Edits to a minibinder against a Bacillota glutaredoxin domain-containing protein

A loop histidine, the only histidine in the target, marks the binding site on this glutaredoxin domain-containing protein from Bacillota. The site also includes leucines, isoleucines, a phenylalanine and several charged residues. Every structure and every gain, loss or neutral effect reported here is a computational estimate, not a measurement.

Target sequence: MSFIMYGSELCEDTMGAKKLFEENKIEYVFKDITKELSNLKEFLAIRDTNSCYSKIREEHGIGMPCIVKEDGSITLEPKDVL

Starting binder, 64 residues: QKLYTLEFEIDGEKFTLTFSDEKTYEKFKDIFKNMKGASYEDFFKELKENGLLEEFMEIISKLQ

Structure prediction before any mutation:
Amino acid sequence: MSFIMYGSELCEDTMGAKKLFEENKIEYVFKDITKELSNLKEFLAIRDTNSCYSKIREEHGIGMPCIVKEDGSITLEPKDVL
Amino acid sequence: QKLYTLEFEIDGEKFTLTFSDEKTYEKFKDIFKNMKGASYEDFFKELKENGLLEEFMEIISKLQ
């Protein structure tokens, strides 16, 4: 069972999540939005349309890291997939 | 209320950034001028080093 995490190695919250997953031997796919434009476009499409981002969009926040579960649901909390 | 606009291109993709604050606009204008031809990743590293990464990410979150 694996999930996709959008984030950036320049972001401390993202790096904390990566460390947490690797320490727990959690399998995931990392997509760095500051290394490849295609990753940024994918993230922004989720952020612009997903209801869990409604308050973040209103407050002009970014919402990193973004975790897309295998069933397509979204969480902003790394502990939700442990 | 005056709006400031910067246009730039990465990997053939064109971006338009809109600012309401002149100081923020001038900071980004100077960075874009100095980073002409820089890689996508190096551009974000430069923003982080100048303490502008979060501001930039907030601005692009309004693009769609």

Initially, binder helix 2 lies against the target stretch from I33 to L37, helix 3 meets target L10, I33, H60 and I62, and binder E13 forms a salt bridge with target K41. Each candidate is made from, and compared with, the best sequence so far, called the working design.

Candidate 1. When M57F and K62G are modeled together, the complex is stabilized. In binder helix 3, M57 touches target I33 and I62; F57 keeps both and adds L40 and F43, suggesting that a ring fills this hydrophobic patch better. Binder position 62 gives up packing on target H60, but its backbone hydrogen-bonds to target D48, as does binder S61. Both edits are kept, with the credit shared.

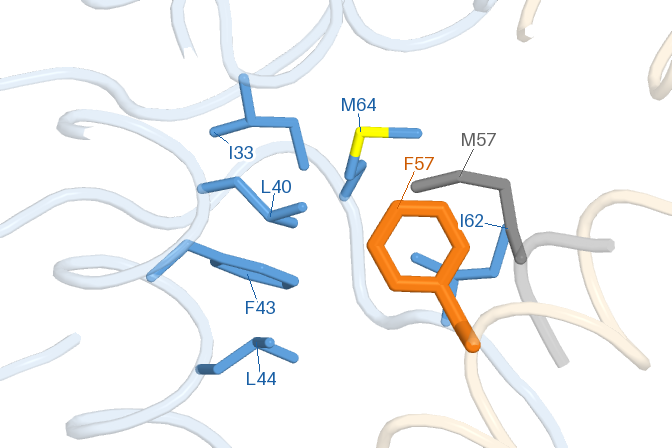
M57F near target I33, L40, F43 and I62, with the old side chain gray, the new one orange and target residues blue. Throughout, dashed lines are the polar contacts of just the one model drawn; a bond that most other predictions lack is treated as absent in the text.

Candidate 2. What T24I, E54K and E58N produce is essentially unaltered predicted binding. Binder position 24, in helix 1, has no steady target contact either way, and position 54 packs on target I62 with either charge. N58 still rests on target H60 but lacks the hydrogen bond E58 makes to it, and the binder's backbone bond to target D48 also goes. The working design is unchanged.

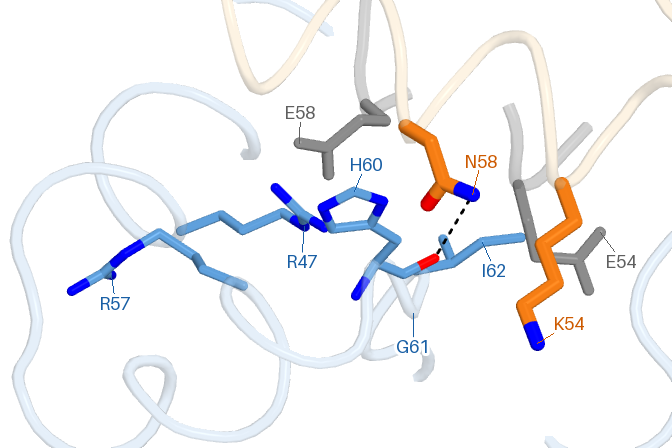
E58N and E54K near target R57, H60 and I62.

Candidate 3. Y40L with E58N is a predicted gain for binding. In binder helix 2, leucine gives up the tyrosine's hydrogen bond to the target I33 backbone but still packs on T34 through L37. Binder E41 gains a backbone-to-backbone bond with target T34, so the smaller side chain may let the helix settle closer. Binder N58 now hydrogen-bonds to target R47 and the H60 backbone. Both edits are carried forward.

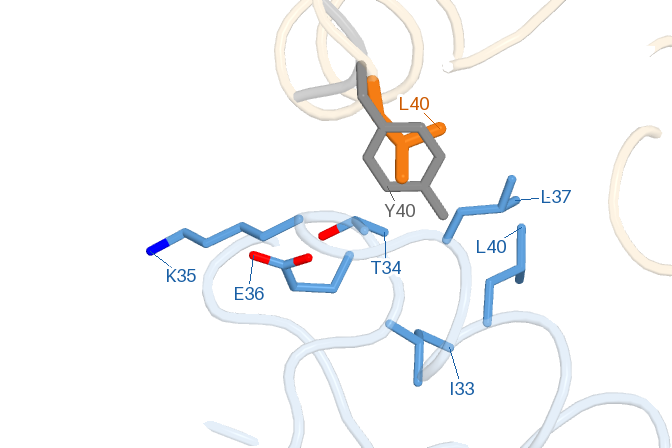
Y40L beside target I33 through L37.

Candidate 4. The variant with F44M, K48H, E54K and N58H behaves as an improved binder in the model. In binder helix 2, M44 covers target T34 and L40 as phenylalanine does, while H48 packs on target L10 in place of a hydrogen bond to its backbone. In helix 3, K54 stays on target I62, and H58 trades bonds to target R47 and the H60 backbone for one to H60 itself. These contacts do not explain the gain. All four edits are kept.

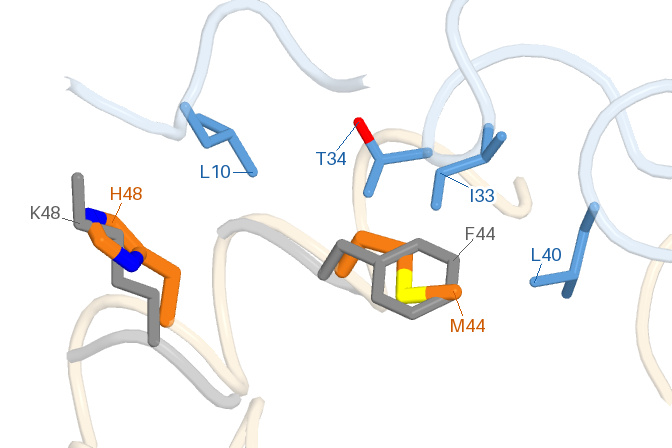
F44M and K48H near target L10, T34 and L40.

Candidate 5. With E13A, L40E, E41R and I60L, predicted affinity falls far below that of the working design. No reliable bound arrangement emerges, so only the old contacts offer clues. Alanine cannot keep the salt bridge to target K41, binder E40 would bring a charge near target E36 and L37, and binder R41 would approach the like-charged target K35. Binder I60, which packs on target L44, changes only shape. No single edit can be blamed, and none is kept.

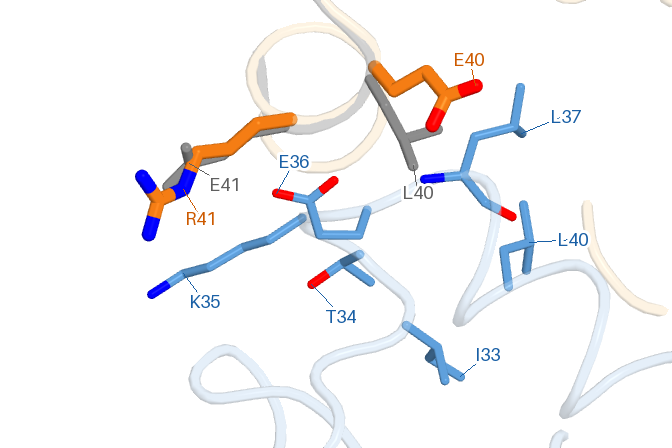
L40E and E41R laid onto the earlier design's pose, near target T34, K35, E36 and L37.

Candidate 6. When E13R and Q64E are modeled, the complex is destabilized. In binder strand 2, R13 still packs on target L37 but puts a positive charge beside target K41, where E13 forms a salt bridge. The terminal edit removes only a glancing contact with target L44, making charge repulsion the likelier cause. Both edits are dropped.

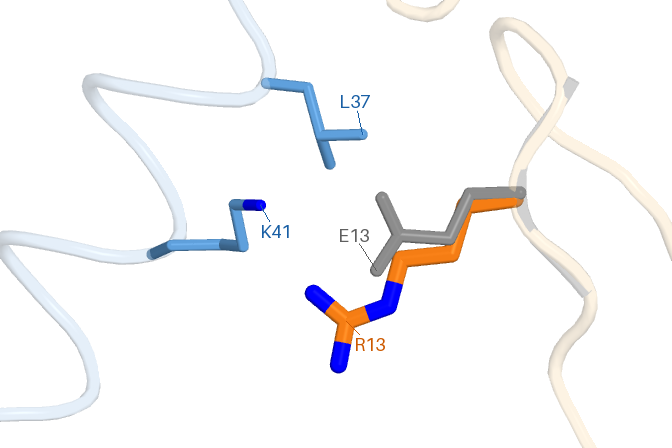
E13R beside target L37 and K41.

Candidate 7. L40R and S61T produce much weaker predicted binding. The model cannot place this variant on the target with confidence. Arginine replaces the binder leucine lying along target T34 through L37, and threonine replaces a serine that hydrogen-bonds to target R47 and D48. Together with candidate 5, this suggests that binder position 40 tolerates neither charge, although neither substitution is tested alone. The working design stands.

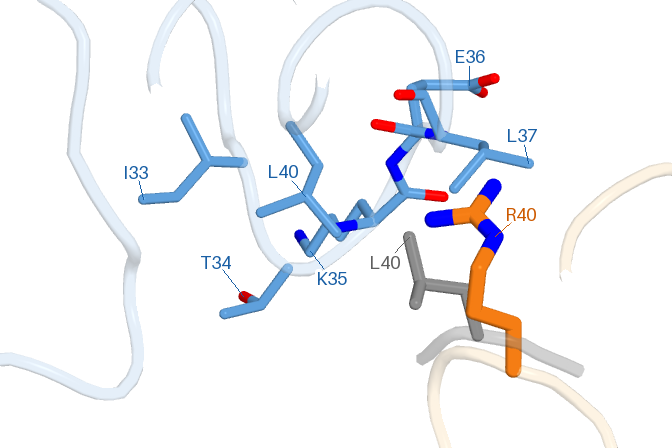
L40R laid onto the earlier design's pose, near target T34 through L37.

Candidate 8. The combination of H58N, S61I and G62E is a computed gain for binding. Binder N58 hydrogen-bonds to the backbone of target H60 and G61. Binder I61 exchanges the serine's bonds to target R47 and D48 for packing on L44, while E62 loses the backbone bond to D48 and has no steady partner. Binder L40 and F56 now reach target L40, and the F57 backbone bonds to target R47. Better hydrophobic coverage plausibly outweighs the lost bonds. All three edits are kept.

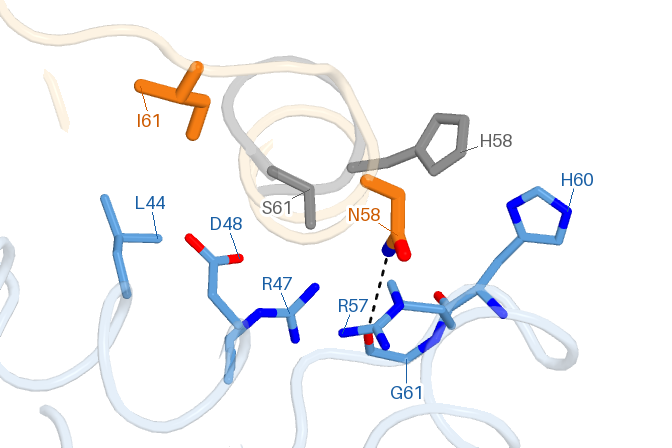
H58N and S61I near target L44, R47, D48, H60 and G61.

Candidate 9. The variant with K54W, F57Y and N58E behaves as a severely compromised binder in the model. Binder W54 stays on target I62, but Y57 touches only I33 and M64, losing the phenylalanine's contacts with target L40, F43, L44, R47 and I62. Binder E58 only grazes target H60 and loses the backbone bonds. The tyrosine hydroxyl may fit poorly in the nonpolar patch, though any of these helix 3 edits could contribute. All are discarded.

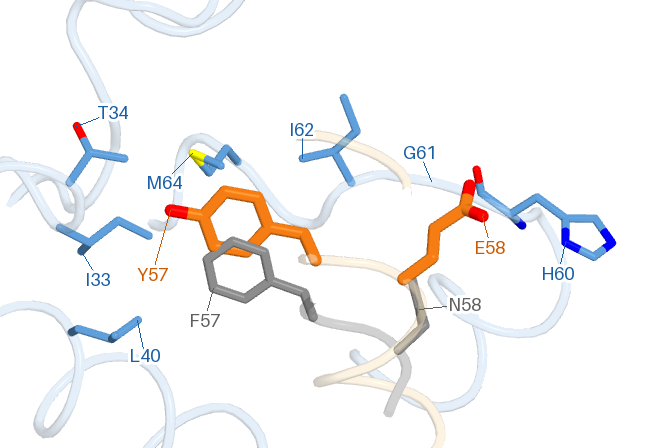
F57Y and N58E near target I33, H60, I62 and M64.

Candidate 10. With M44F and N58E, predicted affinity decreases relative to the working design. Binder F44 still covers target T34 and L40, but binder L40 and F56 leave target L40, and the backbone bond between binder E41 and target T34 disappears. Binder E58 again lacks the bonds to the target H60 and G61 backbone, plausibly because a carboxylate cannot donate hydrogen bonds as an amide does. Neither edit is kept.

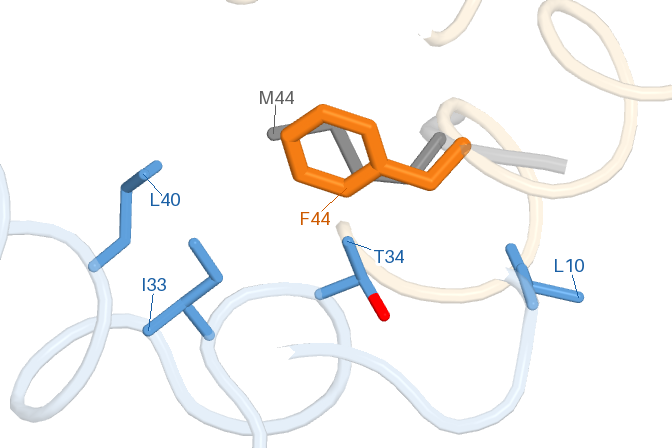
M44F near target T34 and L40.

Candidate 11. When L53F alone is modeled, the complex is destabilized. The larger side chain in binder helix 3 keeps target I62 and adds T34 and M64. However, binder F57 shifts from target L40 and L44 toward M64, and binder F56 also loses target L40. The extra bulk appears to disturb more valuable packing nearby, so leucine stays.

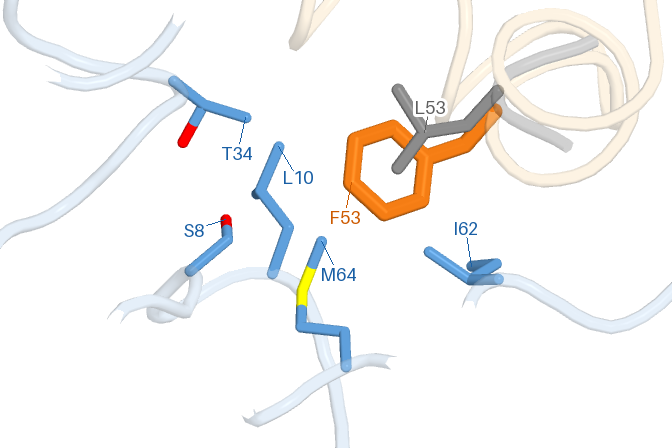
L53F near target T34, I62 and M64.

Candidate 12. What L63F produces is tighter predicted binding. Near the binder's C terminus, leucine packs only on target K41, whereas phenylalanine spans K41 and L44. The ring probably extends the nonpolar cover over this target helix, and binder L40 also picks up target K35. The edit joins the working design.

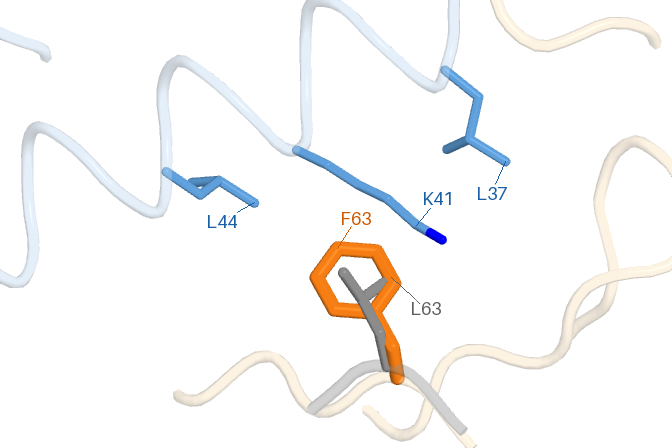
L63F beside target K41 and L44.

Candidate 13. F15Y is a large predicted loss for binding. Both rings, in binder strand 2, pack on target L37, and the only contact lost is between binder L40 and target K35. That hardly accounts for so large an effect, though the added hydroxyl may be hard to accommodate here. The edit is rejected.

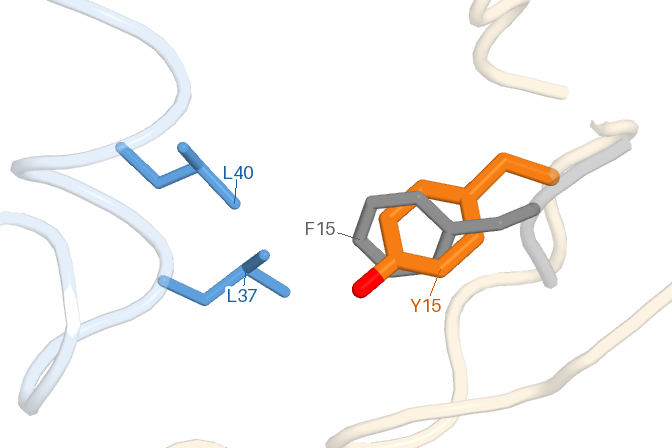
F15Y near target L37 and L40.

Candidate 14. Variant F15I behaves as an improved binder in the model. Isoleucine only brushes target L37, on which phenylalanine packs, so direct contact does not explain the gain. Taken with F15Y, the result suggests that binder position 15 prefers a compact nonpolar side chain. The edit is carried forward.

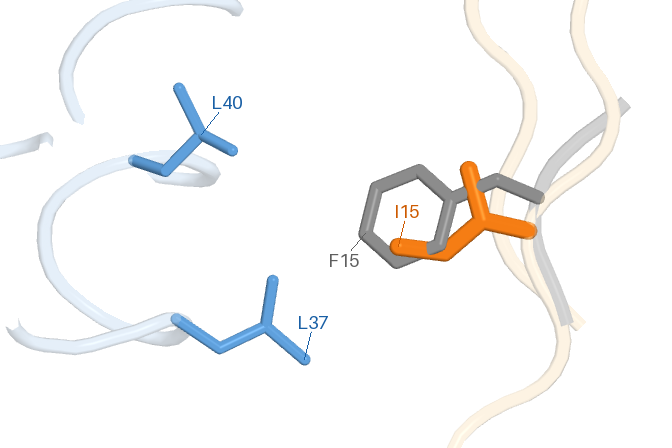
F15I near target L37 and L40.

Candidate 15. With F57R, predicted affinity drops sharply. Binder R57 abandons target I33, L40, F43, L44 and I62 and hydrogen-bonds to the target H60 and G61 loop, where binder N58 loses its hold on H60. New backbone bonds from binder F56 and I59 to target R47 do not make up for this. The likely cost is leaving the hydrophobic patch unfilled, and phenylalanine stays.

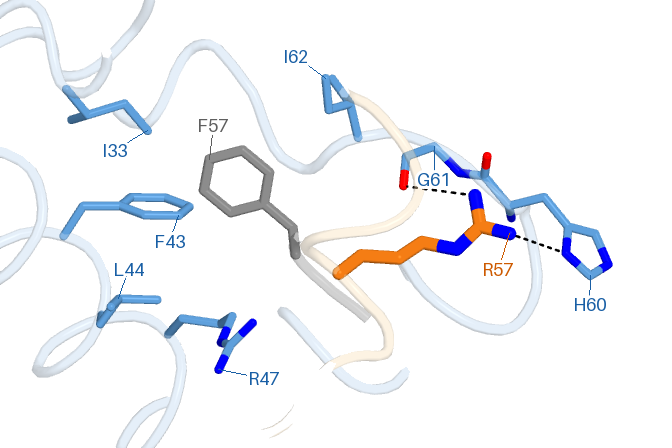
F57R near target I33, F43, H60, G61 and I62.

Candidate 16. When E41K and H48Q are modeled, the complex is destabilized. In helix 2, binder K41 loses the backbone bond to target T34 and the packing on K35, perhaps through repulsion between the lysines. Binder Q48 keeps target L10 and adds a bond to its backbone, but binder K45 loses contact with that leucine. Both edits are dropped.

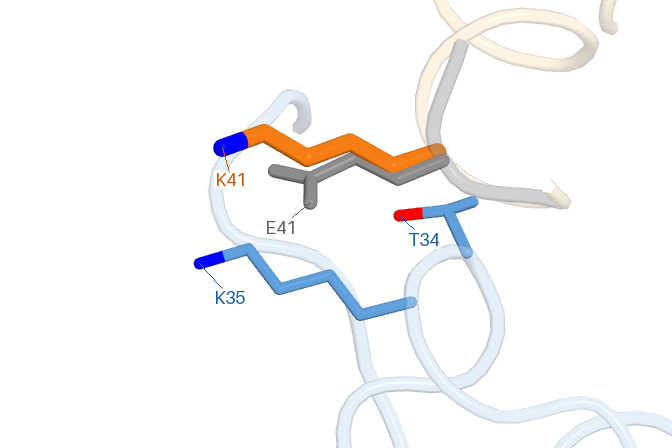
E41K near target T34 and K35.

Candidate 17. E13L, K45Q and I61V together produce weaker predicted binding. Binder L13 still packs on target L37 but cannot form the salt bridge to K41. Binder Q45 only skims target L10, and the shorter V61 no longer reaches target L44 steadily. Each edit removes or weakens a contact, so the cause cannot be isolated, and none is kept.

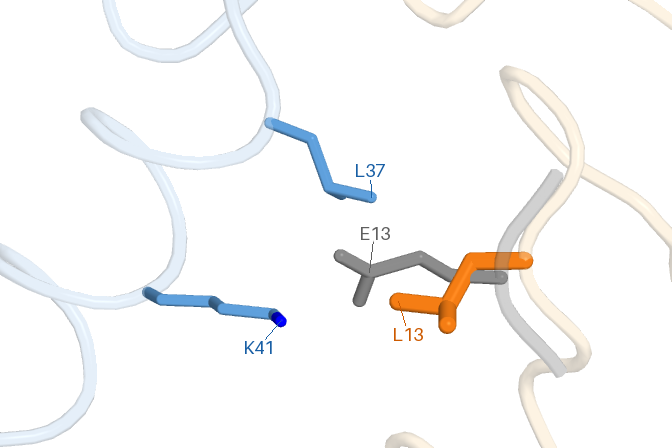
E13L beside target L37 and K41.

The best design overall is candidate 14, which has a confidently modeled interface and is predicted to bind far better than the start. It carries F15I, Y40L, F44M, K48H, E54K, M57F, E58N, S61I, K62E and L63F.

Final sequence: QKLYTLEFEIDGEKITLTFSDEKTYEKFKDIFKNMKGASLEDFMKELHENGLLKEFFNIIIEFQ

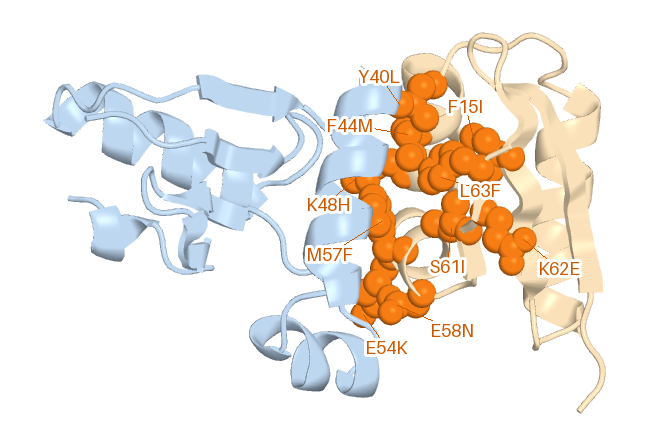
The whole final complex, with the target pale blue, the binder pale orange and side chains that differ from the start as orange spheres.

The predictions favor a binder that covers the target's hydrophobic patch closely. Phenylalanine at binder position 57 anchors it against target I33, L40, F43, L44 and I62. Binder L40 and M44 cover target T34 and L40, binder F56 adds to the packing on target L40, and binder I61 and F63 cover target L44. Around this core, the predictions favor glutamate at binder 13 for target K41, glutamate at binder 41 beside target K35, asparagine at binder 58 for the target H60 and G61 backbone, and binder K45 and H48 against target L10. Several of these preferences rest on edits made in groups.

Single edits argue most clearly for a compact nonpolar residue rather than tyrosine at binder 15, for phenylalanine at 63, and against phenylalanine at 53 or arginine at 57. Grouped edits also caution against a charge at binder 40, a positive charge at 13 or 41, tyrosine at 57 and a return to glutamate at 58. Added contacts or hydrogen bonds are not favored when they pull the binder off the hydrophobic patch.